Biochemist: The target is the C-terminal domain of the tRNA nuclease CdiA from Candidatus Saccharibacteria bacterium, and the binder is a 94-residue miniprotein.
Target sequence: MTKRNLTLQTKQRKGETRIPAGLSVWQHELETANALATAGFIVEFLKTKTVKNTKSPDIAMAGFKWEIKSLIAYKLSEVERNLKRAYHQSESIIFDSRRMGKLPDKSIQKELEKQFKLTKKVKRLLFINRKREVIDISKLA
Starting binder sequence: MARIFIDLVFDENGNLIYASATVRLDEDDDDYYIEYLIGKIKSDGGEKAKKAFLESLRKIAKKVKKYDVTLDVETNADDEKTRKFIEEIAEVFQ

Backbone model:
Amino acid sequence: MTKRNLTLQTKQRKGETRIPAGLSVWQHELETANALATAGFIVEFLKTKTVKNTKSPDIAMAGFKWEIKSLIAYKLSEVERNLKRAYHQSESIIFDSRRMGKLPDKSIQKELEKQFKLTKKVKRLLFINRKREVIDISKLA
Amino acid sequence: MARIFIDLVFDENGNLIYASATVRLDEDDDDYYIEYLIGKIKSDGGEKAKKAFLESLRKIAKKVKKYDVTLDVETNADDEKTRKFIEEIAEVFQ
């Protein structure tokens, strides 16, 4: 039997994810925050006692309060709808495609760029693709 | 070659609250396999969660047995307890 080779690489994230004691965070929210931390951001989940299960978690990062959108969606039209919902919560939006199934990341990014230019209410837009890359849509425009 | 991305998050008390493993095979960028411990890692994370994650990794290790393995581990902690847990993870793929 041929023994396989193992290469181990370990690193601490350049940034950090901070979760206040007692705060419950969904798995998909942690995945988004960890991608940001890998890119060097310090992400703090906020204790928002809005009660229910109806809010995306609010985070503080880079001096702004961000709304996270991590959709389960099969249509590009959902990009526009969710950006519109998100900017009622913040002008700073993080859009994560990890759960958007069959839609190609290139198509999602193109739609985000289009919608960012069309709406004047979104000031900062980050896209996190399935390869866990953080793309600043605001700077591509 | 099989590249396995492992992502670990610990809370302020050092409890494991999130762990994932993503497998990418050499020839296809879109062949991700993700193993989550959703129900086992929430607020009760700790030694039980670590054991469950290691068991999930043993299943992955069997599936990639014929490949050379690169194991990429990222974490938000750097204490000795965390380093020992990473060594346990690496041992699964030996």
């Amino acid at each position: 039997m041929t023994k396989r080779n193992l290469t181990l690489q370990t690193k601490q994230r350049k940034g950090e994810t901070r979760i206040p004691a007692g705060l419950s965070v969904w798995q998909h929210e942690l995945e988004t925050a960890n991608a940001l931390a890998t890119a060097g951001f310090i992400v703090e989940f906020l204790k928002t006692k809005t009660v229910k299960n109806t809010k995306s978690p609010d985070i503080a990062m880079a001096g702004f309060k961000w709304e996270i959108k991590s959709l389960i969606a099969y249509k590009l039209s959902e990009v526009e709808r969710n950006l519109k919902r998100a900017y009622h919560q913040s002008e700073s939006i993080i859009f994560d495609s990890r759960r958007m199934g069959k839609l190609p990341d290139k198509s999602i990014q193109k739609e985000l760029e289009k919608q960012f230019k069309l709406t004047k209410k979104v000031k900062r837009l980050l896209f996190i693709n399935r390869k866990r890359e953080v793309i600043d849509i605001s700077k591509l425009a | 070659m099989a590249r396995i991305f492992i992502d670990l998050v610990f809370d302020e008390n050092g409890n494991l609250i999130y762990a994932s493993a993503t497998v990418r095979l050499d020839e296809d960028d879109d062949d991700y396999y993700i193993e989550y411990l959703i129900g086992k890692i929430k607020s009760d994370g700790g030694e039980k969660a670590k054991k469950a994650f290691l068991e999930s990794l043993r299943k992955i290790a069997k599936k990639v047995k014929k490949y050379d393995v690169t194991l990429d581990v990222e974490t938000n902690a750097d204490d000795e307890k965390t380093r020992k847990f990473i060594e346990e993870i690496a041992e699964v793929f030996q």
Every structure and every verdict we discuss is computed; none comes from a binding experiment. The first design makes four substitutions in the binder: I17E in strand 2, A61F in helix 1, K65F in the loop after it, and A90F in helix 2. How does it fare?

Structural biologist: It is predicted to bind worse than the starting design, which remains the running best. Originally I17 lightly meets target I19 and L30, A61 and K65 graze target R4, and A90 sits near target L6 and L8. The new pose is too uncertain to read. Phenylalanine is far bulkier than alanine, so crowding at 61 or 90 is a plausible cause.

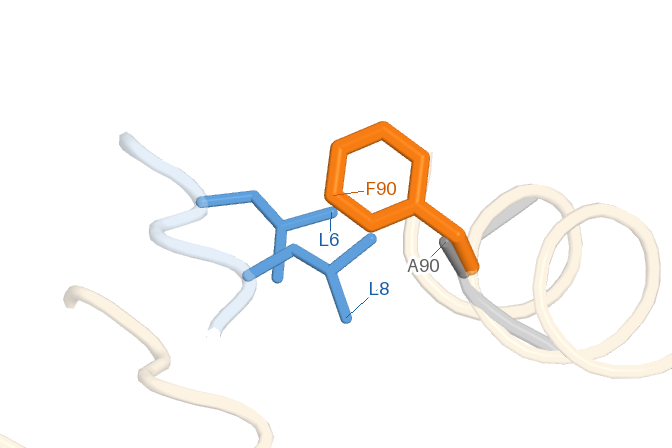
Close-up of binder A90F, laid onto the earlier design's pose, near target L6 and L8, with the old side chain gray, the new one orange and the target blue. The close-ups each come from a single predicted structure, whose polar contacts are dashed; some don't hold up in repeat predictions, and the text doesn't count them.

Biochemist: Next, on the same starting design: E12A in a loop, I17M in strand 2, D68N in a loop and T70D in strand 4.

Structural biologist: Together they are predicted to be harmless, though no improvement, so the running best is unchanged. M17 rests against target I19, A12 pairs with I19 backbone to backbone, and binder D11 also leans on I19. Against that, position 68 loses its side-chain hydrogen bond to the backbone of target N5, residue 70 loosens from target T7, and binder E74 drops its hydrogen bond to target T38. Gains and losses probably offset each other.

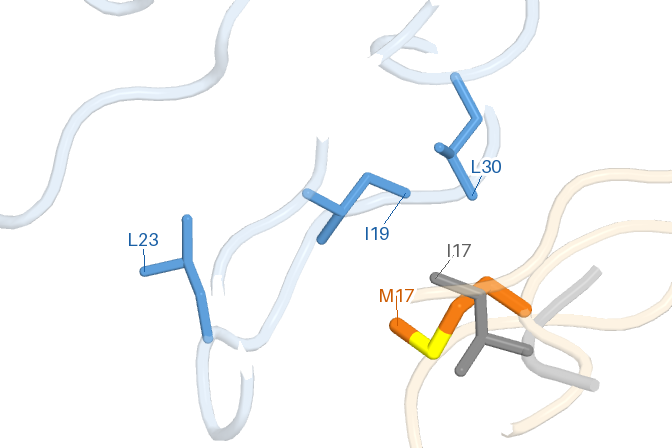
Close-up of binder I17M with target I19, L23 and L30.

Biochemist: What about V64M in helix 1 with D68E in the loop before strand 4?

Structural biologist: The prediction puts this design level with the running best, which is kept. V64 only brushes target R4, while D68 holds the backbone of target N5 through its side chain. The model gives no dependable view of the new contacts. Both swaps are mild, greasy for greasy and acid for acid, which may be why little changes.

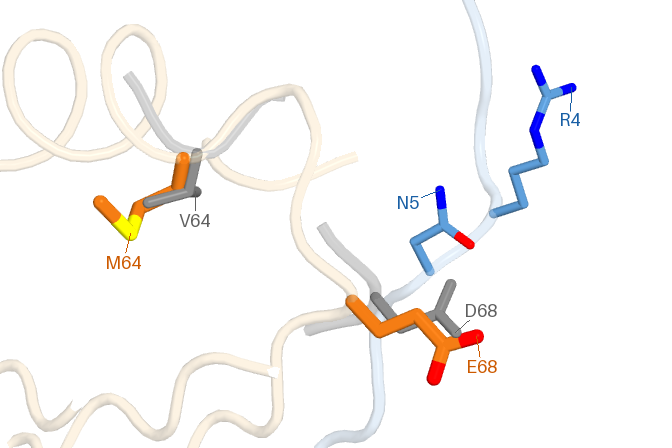
Close-up of binder D68E and V64M with target R4 and N5.

Biochemist: And K65Q with N76I, both in loops?

Structural biologist: This design comes out behind, and the running best stands. K65 has slight contact with target R4, and N76 with target Q12, R13 and T17. The new arrangement can't be trusted in detail. One possible reason is that I76 puts a greasy side chain among polar neighbors, but K65Q changes at the same time.

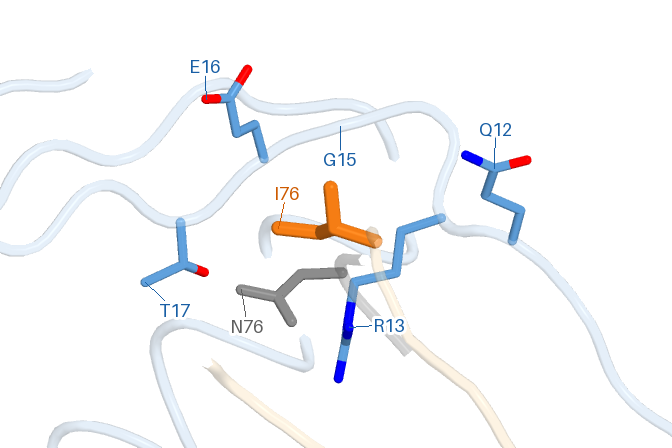
Close-up of binder N76I with target Q12, R13, G15, E16 and T17.

Biochemist: Then Y36L in strand 3 and A77N in a loop.

Structural biologist: That pair is predicted to be harmless, with no gain to carry forward. Y36 has no lasting contact in the running best, whereas L36 settles against target Q27. Residue 77 touches target Q12 only lightly, as alanine or as asparagine. Neither position seems to carry much at this stage.

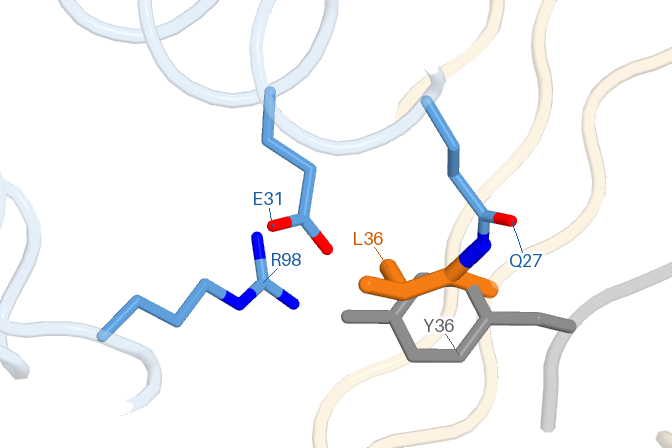
Close-up of binder Y36L with target Q27, E31 and R98.

Biochemist: Consider I38L in a loop and V69L in strand 4.

Structural biologist: The two designs come out even, so the running best stays. L38 keeps a light touch on target Q27. L69 keeps its backbone pairing with target N5 and T7 and its contact with target L6, but leaves target R4. Backbone pairing doesn't depend on valine's particular side chain, which likely helps explain the tolerance.

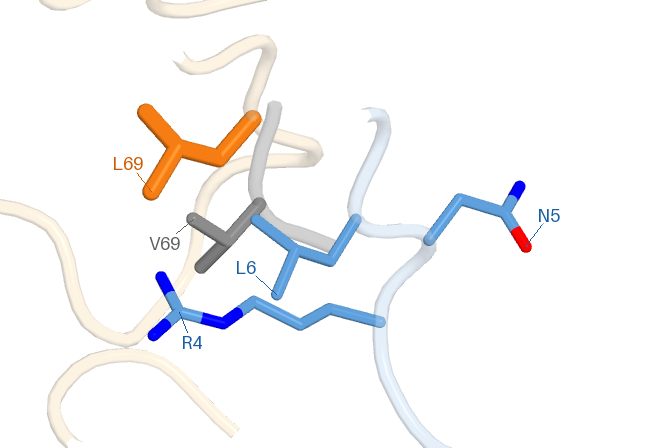
Close-up of binder V69L with target R4, N5 and L6.

Biochemist: The next design has I17Y and Y18E in strand 2, K65A in a loop and F93I in helix 2.

Structural biologist: It is predicted to bind worse, and none of it is kept. Y18 normally lies against target Q27, L30 and E31 and hydrogen-bonds to E31; F93 covers target L6 and reaches R4 through its backbone. The new pose is unclear. Losing the Y18 ring is a likely cost, though four edits share the result.

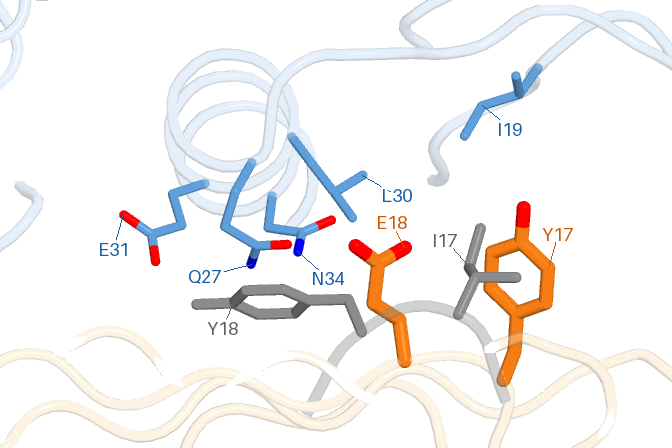
Close-up of binder Y18E and I17Y with target I19, Q27, L30, E31 and N34.

Biochemist: How about V73A in strand 4 with Q94E near the C-terminus?

Structural biologist: The prediction places it behind the running best, which is unchanged. V73 pairs through its backbone with target Q9 and K11, and Q94 lies against target L6. What replaces those contacts can't be read reliably. A charge at 94 beside greasy L6 is one possible cost, but V73A could be responsible instead.

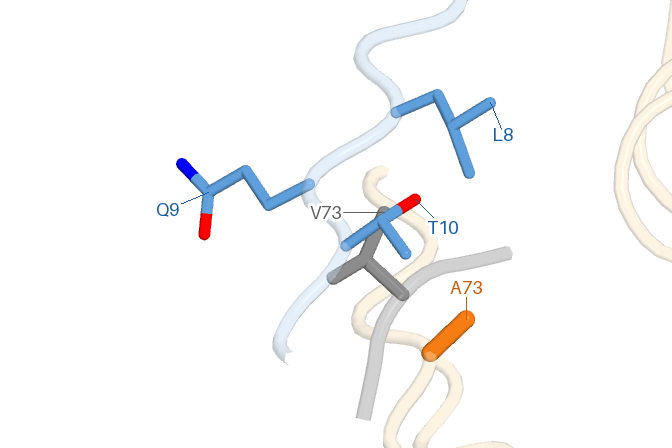
Close-up of binder V73A with target L8, Q9 and T10.

Biochemist: R3F in strand 1 and D78A in a loop?

Structural biologist: Harmless, by the prediction, and the running best is retained. R3 has only a faint contact with target Q9, which F3 loses; A78 stays as close to target Q12 as D78 was. Elsewhere, binder Y36 moves against target R98 while T70 leaves target T7. With so little contact at either site, little was probably at stake.

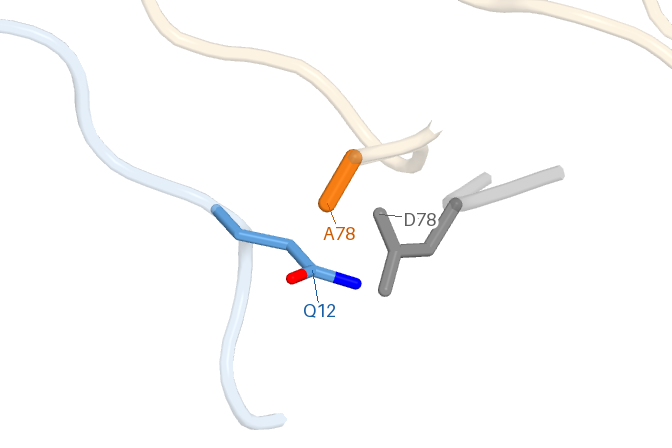
Close-up of binder D78A with target Q12.

Biochemist: Now V64E in helix 1, V73L in strand 4, and N76T and A77N in the following loop.

Structural biologist: This one is predicted to be harmful, so the starting design is still the running best. V73 supplies backbone pairing to target Q9 and K11; the other three positions make only slight contacts. The contacts don't explain the loss, since the new pose is unreliable. A77N was harmless alongside Y36L, which makes it a weaker suspect.

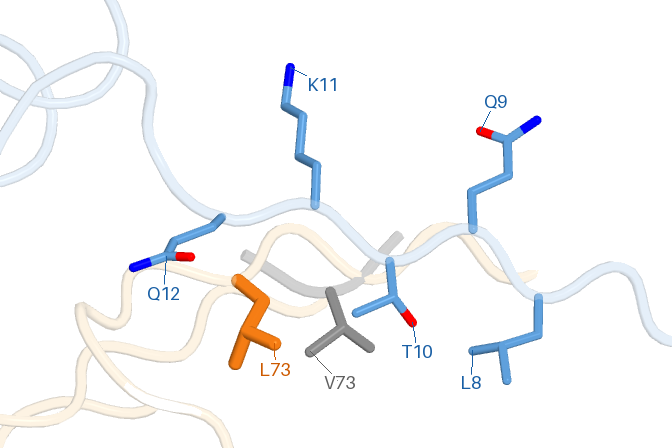
Close-up of binder V73L, laid onto the earlier design's pose, with target L8, Q9, T10, K11 and Q12.

Biochemist: Next come F5I in strand 1, R24F in strand 2, A61S in helix 1 and T75M in strand 4.

Structural biologist: This design comes out ahead and becomes the running best, with all four substitutions carried forward. F24 now lies against target K131, where R24 had no lasting contact. S61 hydrogen-bonds to target R4 through both side chain and backbone. M75 keeps the strand pairing with target K11 and R13, while I5 touches nothing firmly. Binder T22 also gains a hydrogen bond to target R98. Removing a positive charge near K131 may help, but the four effects aren't separated.

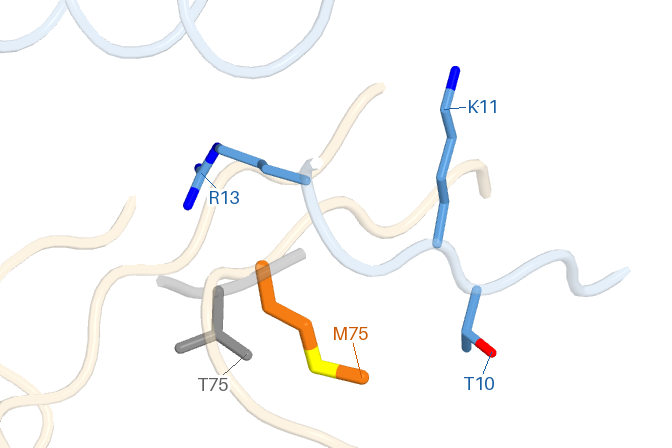
Close-up of binder T75M with target T10, K11 and R13.

Biochemist: On that new running best, try Y18R in strand 2 and Q94W near the C-terminus.

Structural biologist: It is predicted to bind worse and is not carried forward. Y18 again gives up its place against target Q27, L30 and E31, and Q94 its contact with target L6; the new pose is too doubtful to interpret. Arginine could in principle pair with E31, yet this design falls behind just as the one with Y18E did. That fits a need for the aromatic ring, although Q94W clouds the case.

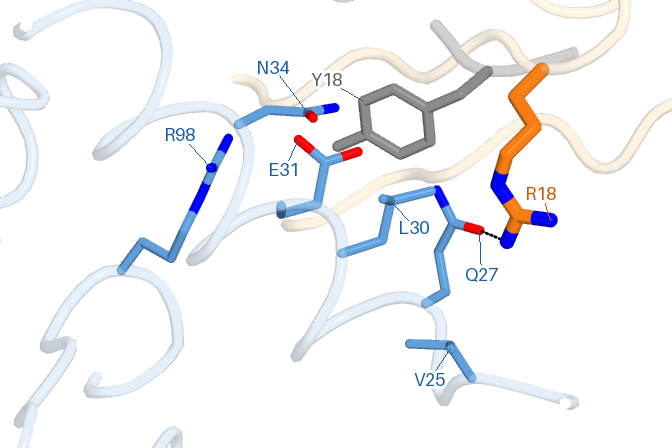
Close-up of binder Y18R with target V25, Q27, L30, E31, N34 and R98.

Biochemist: D72L and E74T, both in strand 4?

Structural biologist: Predicted to be helpful as a pair, so both join the running best. D72 hardly meets target Q9, whereas L72 lies along target Q9 and K11. T74 gives up E74's hydrogen bond to target T38 but forms hydrogen bonds to target R13 from side chain and backbone. Elsewhere, binder I5 reaches target R132, D7 forms a salt bridge with R98, and S20 hydrogen-bonds to E31. Leucine's larger greasy surface is a likely contributor.

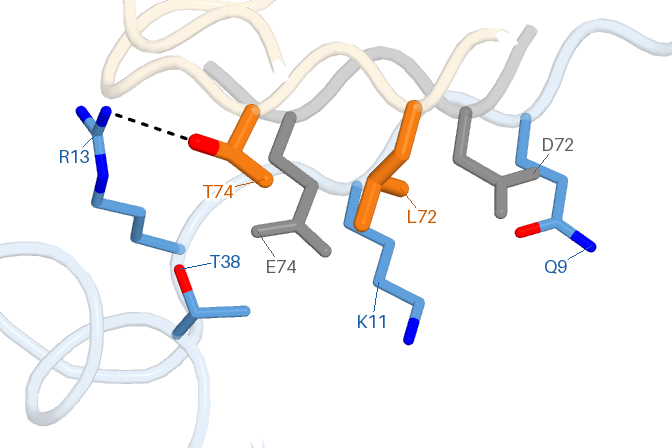
Close-up of binder E74T and D72L with target Q9, K11, R13 and T38.

Biochemist: Now V9N in strand 1 with D26E in a loop.

Structural biologist: This design comes out far ahead and is the new running best, with both substitutions kept. V9 only skims target R13 and N34; N9 hydrogen-bonds to both. Binder D7 also gains a hydrogen bond to N34, and I34 settles against target R99. Asparagine's polar side chain can make hydrogen bonds that valine's cannot. Residue 26 has no lasting contact before or after, so the contacts point toward N9, without proving it.

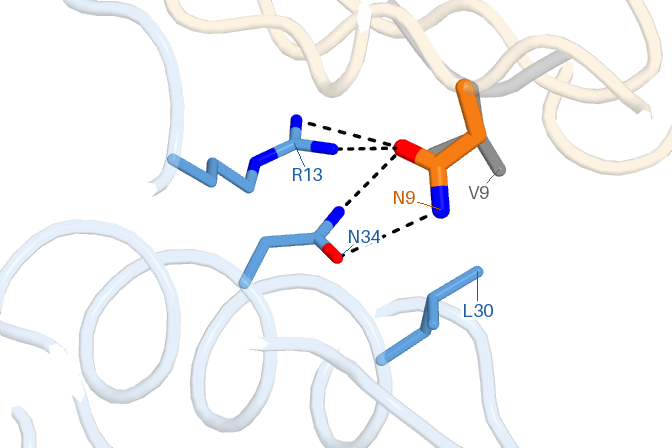
Close-up of binder V9N with target R13, L30 and N34.

Biochemist: From there: I5D in strand 1, D31V and K65E in loops, and T70L in strand 4.

Structural biologist: The prediction drops it far behind, and the running best holds. I5 had been lying against target R98, R130 and R132, with a backbone hydrogen bond to R98; D5 keeps none of that. D31 had a salt bridge with target K102, which uncharged valine cannot make, a probable part of the loss. D7 also loses its links to target N34 and R98. L70 does gain contact with target T7 and Q9, while E65 still just grazes R4.

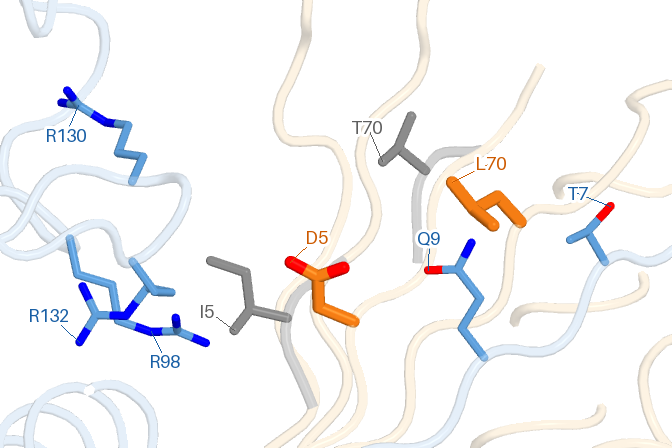
Close-up of binder I5D and T70L with target T7, Q9, R98, R130 and R132.

Biochemist: What of Y32D in a loop, Y36K in strand 3, D68L in a loop and F93Y in helix 2?

Structural biologist: It is predicted to bind far worse, so nothing is carried over. In the running best, Y32 covers target G101 and K102, and Y36 now lies against target Q27, E31 and R99. D68 holds the backbone of N5, and F93 reaches R4 through its own backbone. The new contacts can't be resolved. Swapping two broad aromatic side chains for charged ones is a likely cost, though not an isolated one.

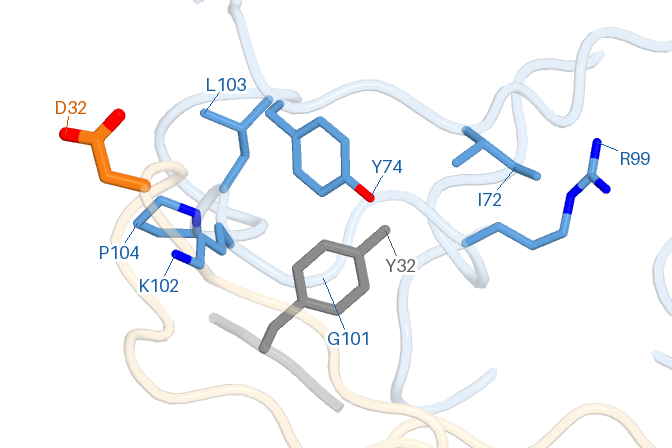
Close-up of binder Y32D, laid onto the earlier design's pose, with target I72, Y74, R99, G101, K102, L103 and P104.

Biochemist: And F24L in strand 2 with D78K in a loop?

Structural biologist: That design comes out behind, leaving the running best in place. F24 spans target G101 and R130; L24 keeps only R130. K78 has a looser hold on target Q12 than D78 did. Binder D7 trades its salt bridge with target R98 for one with R13, loses its hydrogen bond to N34 and ends up near the like charge of E31. Leucine's smaller, non-aromatic side chain may cover this surface less well.

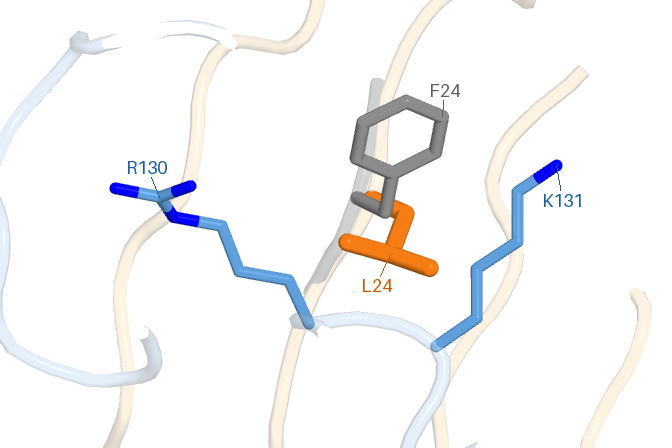
Close-up of binder F24L, with the old binder laid onto the new pose, near target R130 and K131.

Biochemist: Which design finishes as the overall best?

Structural biologist: The one that added V9N and D26E, on top of F5I, R24F, A61S, T75M, D72L and E74T. It is predicted to bind far better than the starting design.
Final binder sequence: MARIIIDLNFDENGNLIYASATVFLEEDDDDYYIEYLIGKIKSDGGEKAKKAFLESLRKISKKVKKYDVTLLVTMNADDEKTRKFIEEIAEVFQ

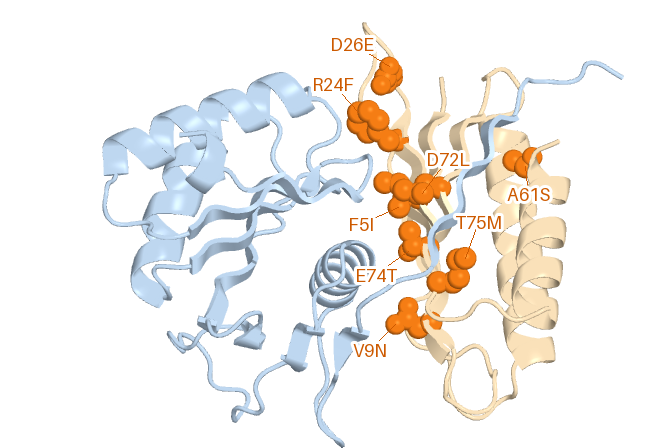
The whole final complex, target pale blue and binder pale orange, with the side chains that differ from the start as orange spheres.

Biochemist: So what does this target want from a binder?

Structural biologist: The predictions favor a strand, binder residues 69 to 75, paired backbone to backbone with target residues 5 to 13. Within it, L72 adds greasy cover and T74 hydrogen-bonds to R13. V73 is best left alone: alanine and leucine both sat in losing designs, though never by themselves.

Next to that strand, small polar or acidic side chains suit the target's R13, N34 and R98: N9, D7 and T22 all hydrogen-bond there. Y18 should stay aromatic, since designs with glutamate or arginine there both fell behind.

The target's basic stretches, R98 to K102 and R130 to R132, favor greasy or aromatic cover from I5, F24, Y32 and I34, plus an acid at D31 for K102. Positive charge isn't the only thing to avoid there: I5D belonged to a design that fell far behind, so an acid doesn't automatically suit an arginine-rich patch.

Some positions are forgiving. V69L, D78A and Y36L were harmless in the designs that tried them, although Y36 gained contacts later and Y36K appeared in a heavy loss. K65 is a puzzle: every replacement sat in a losing design, yet it scarcely meets the target. Because substitutions were mostly tested together, these are leads to test one at a time, not settled rules.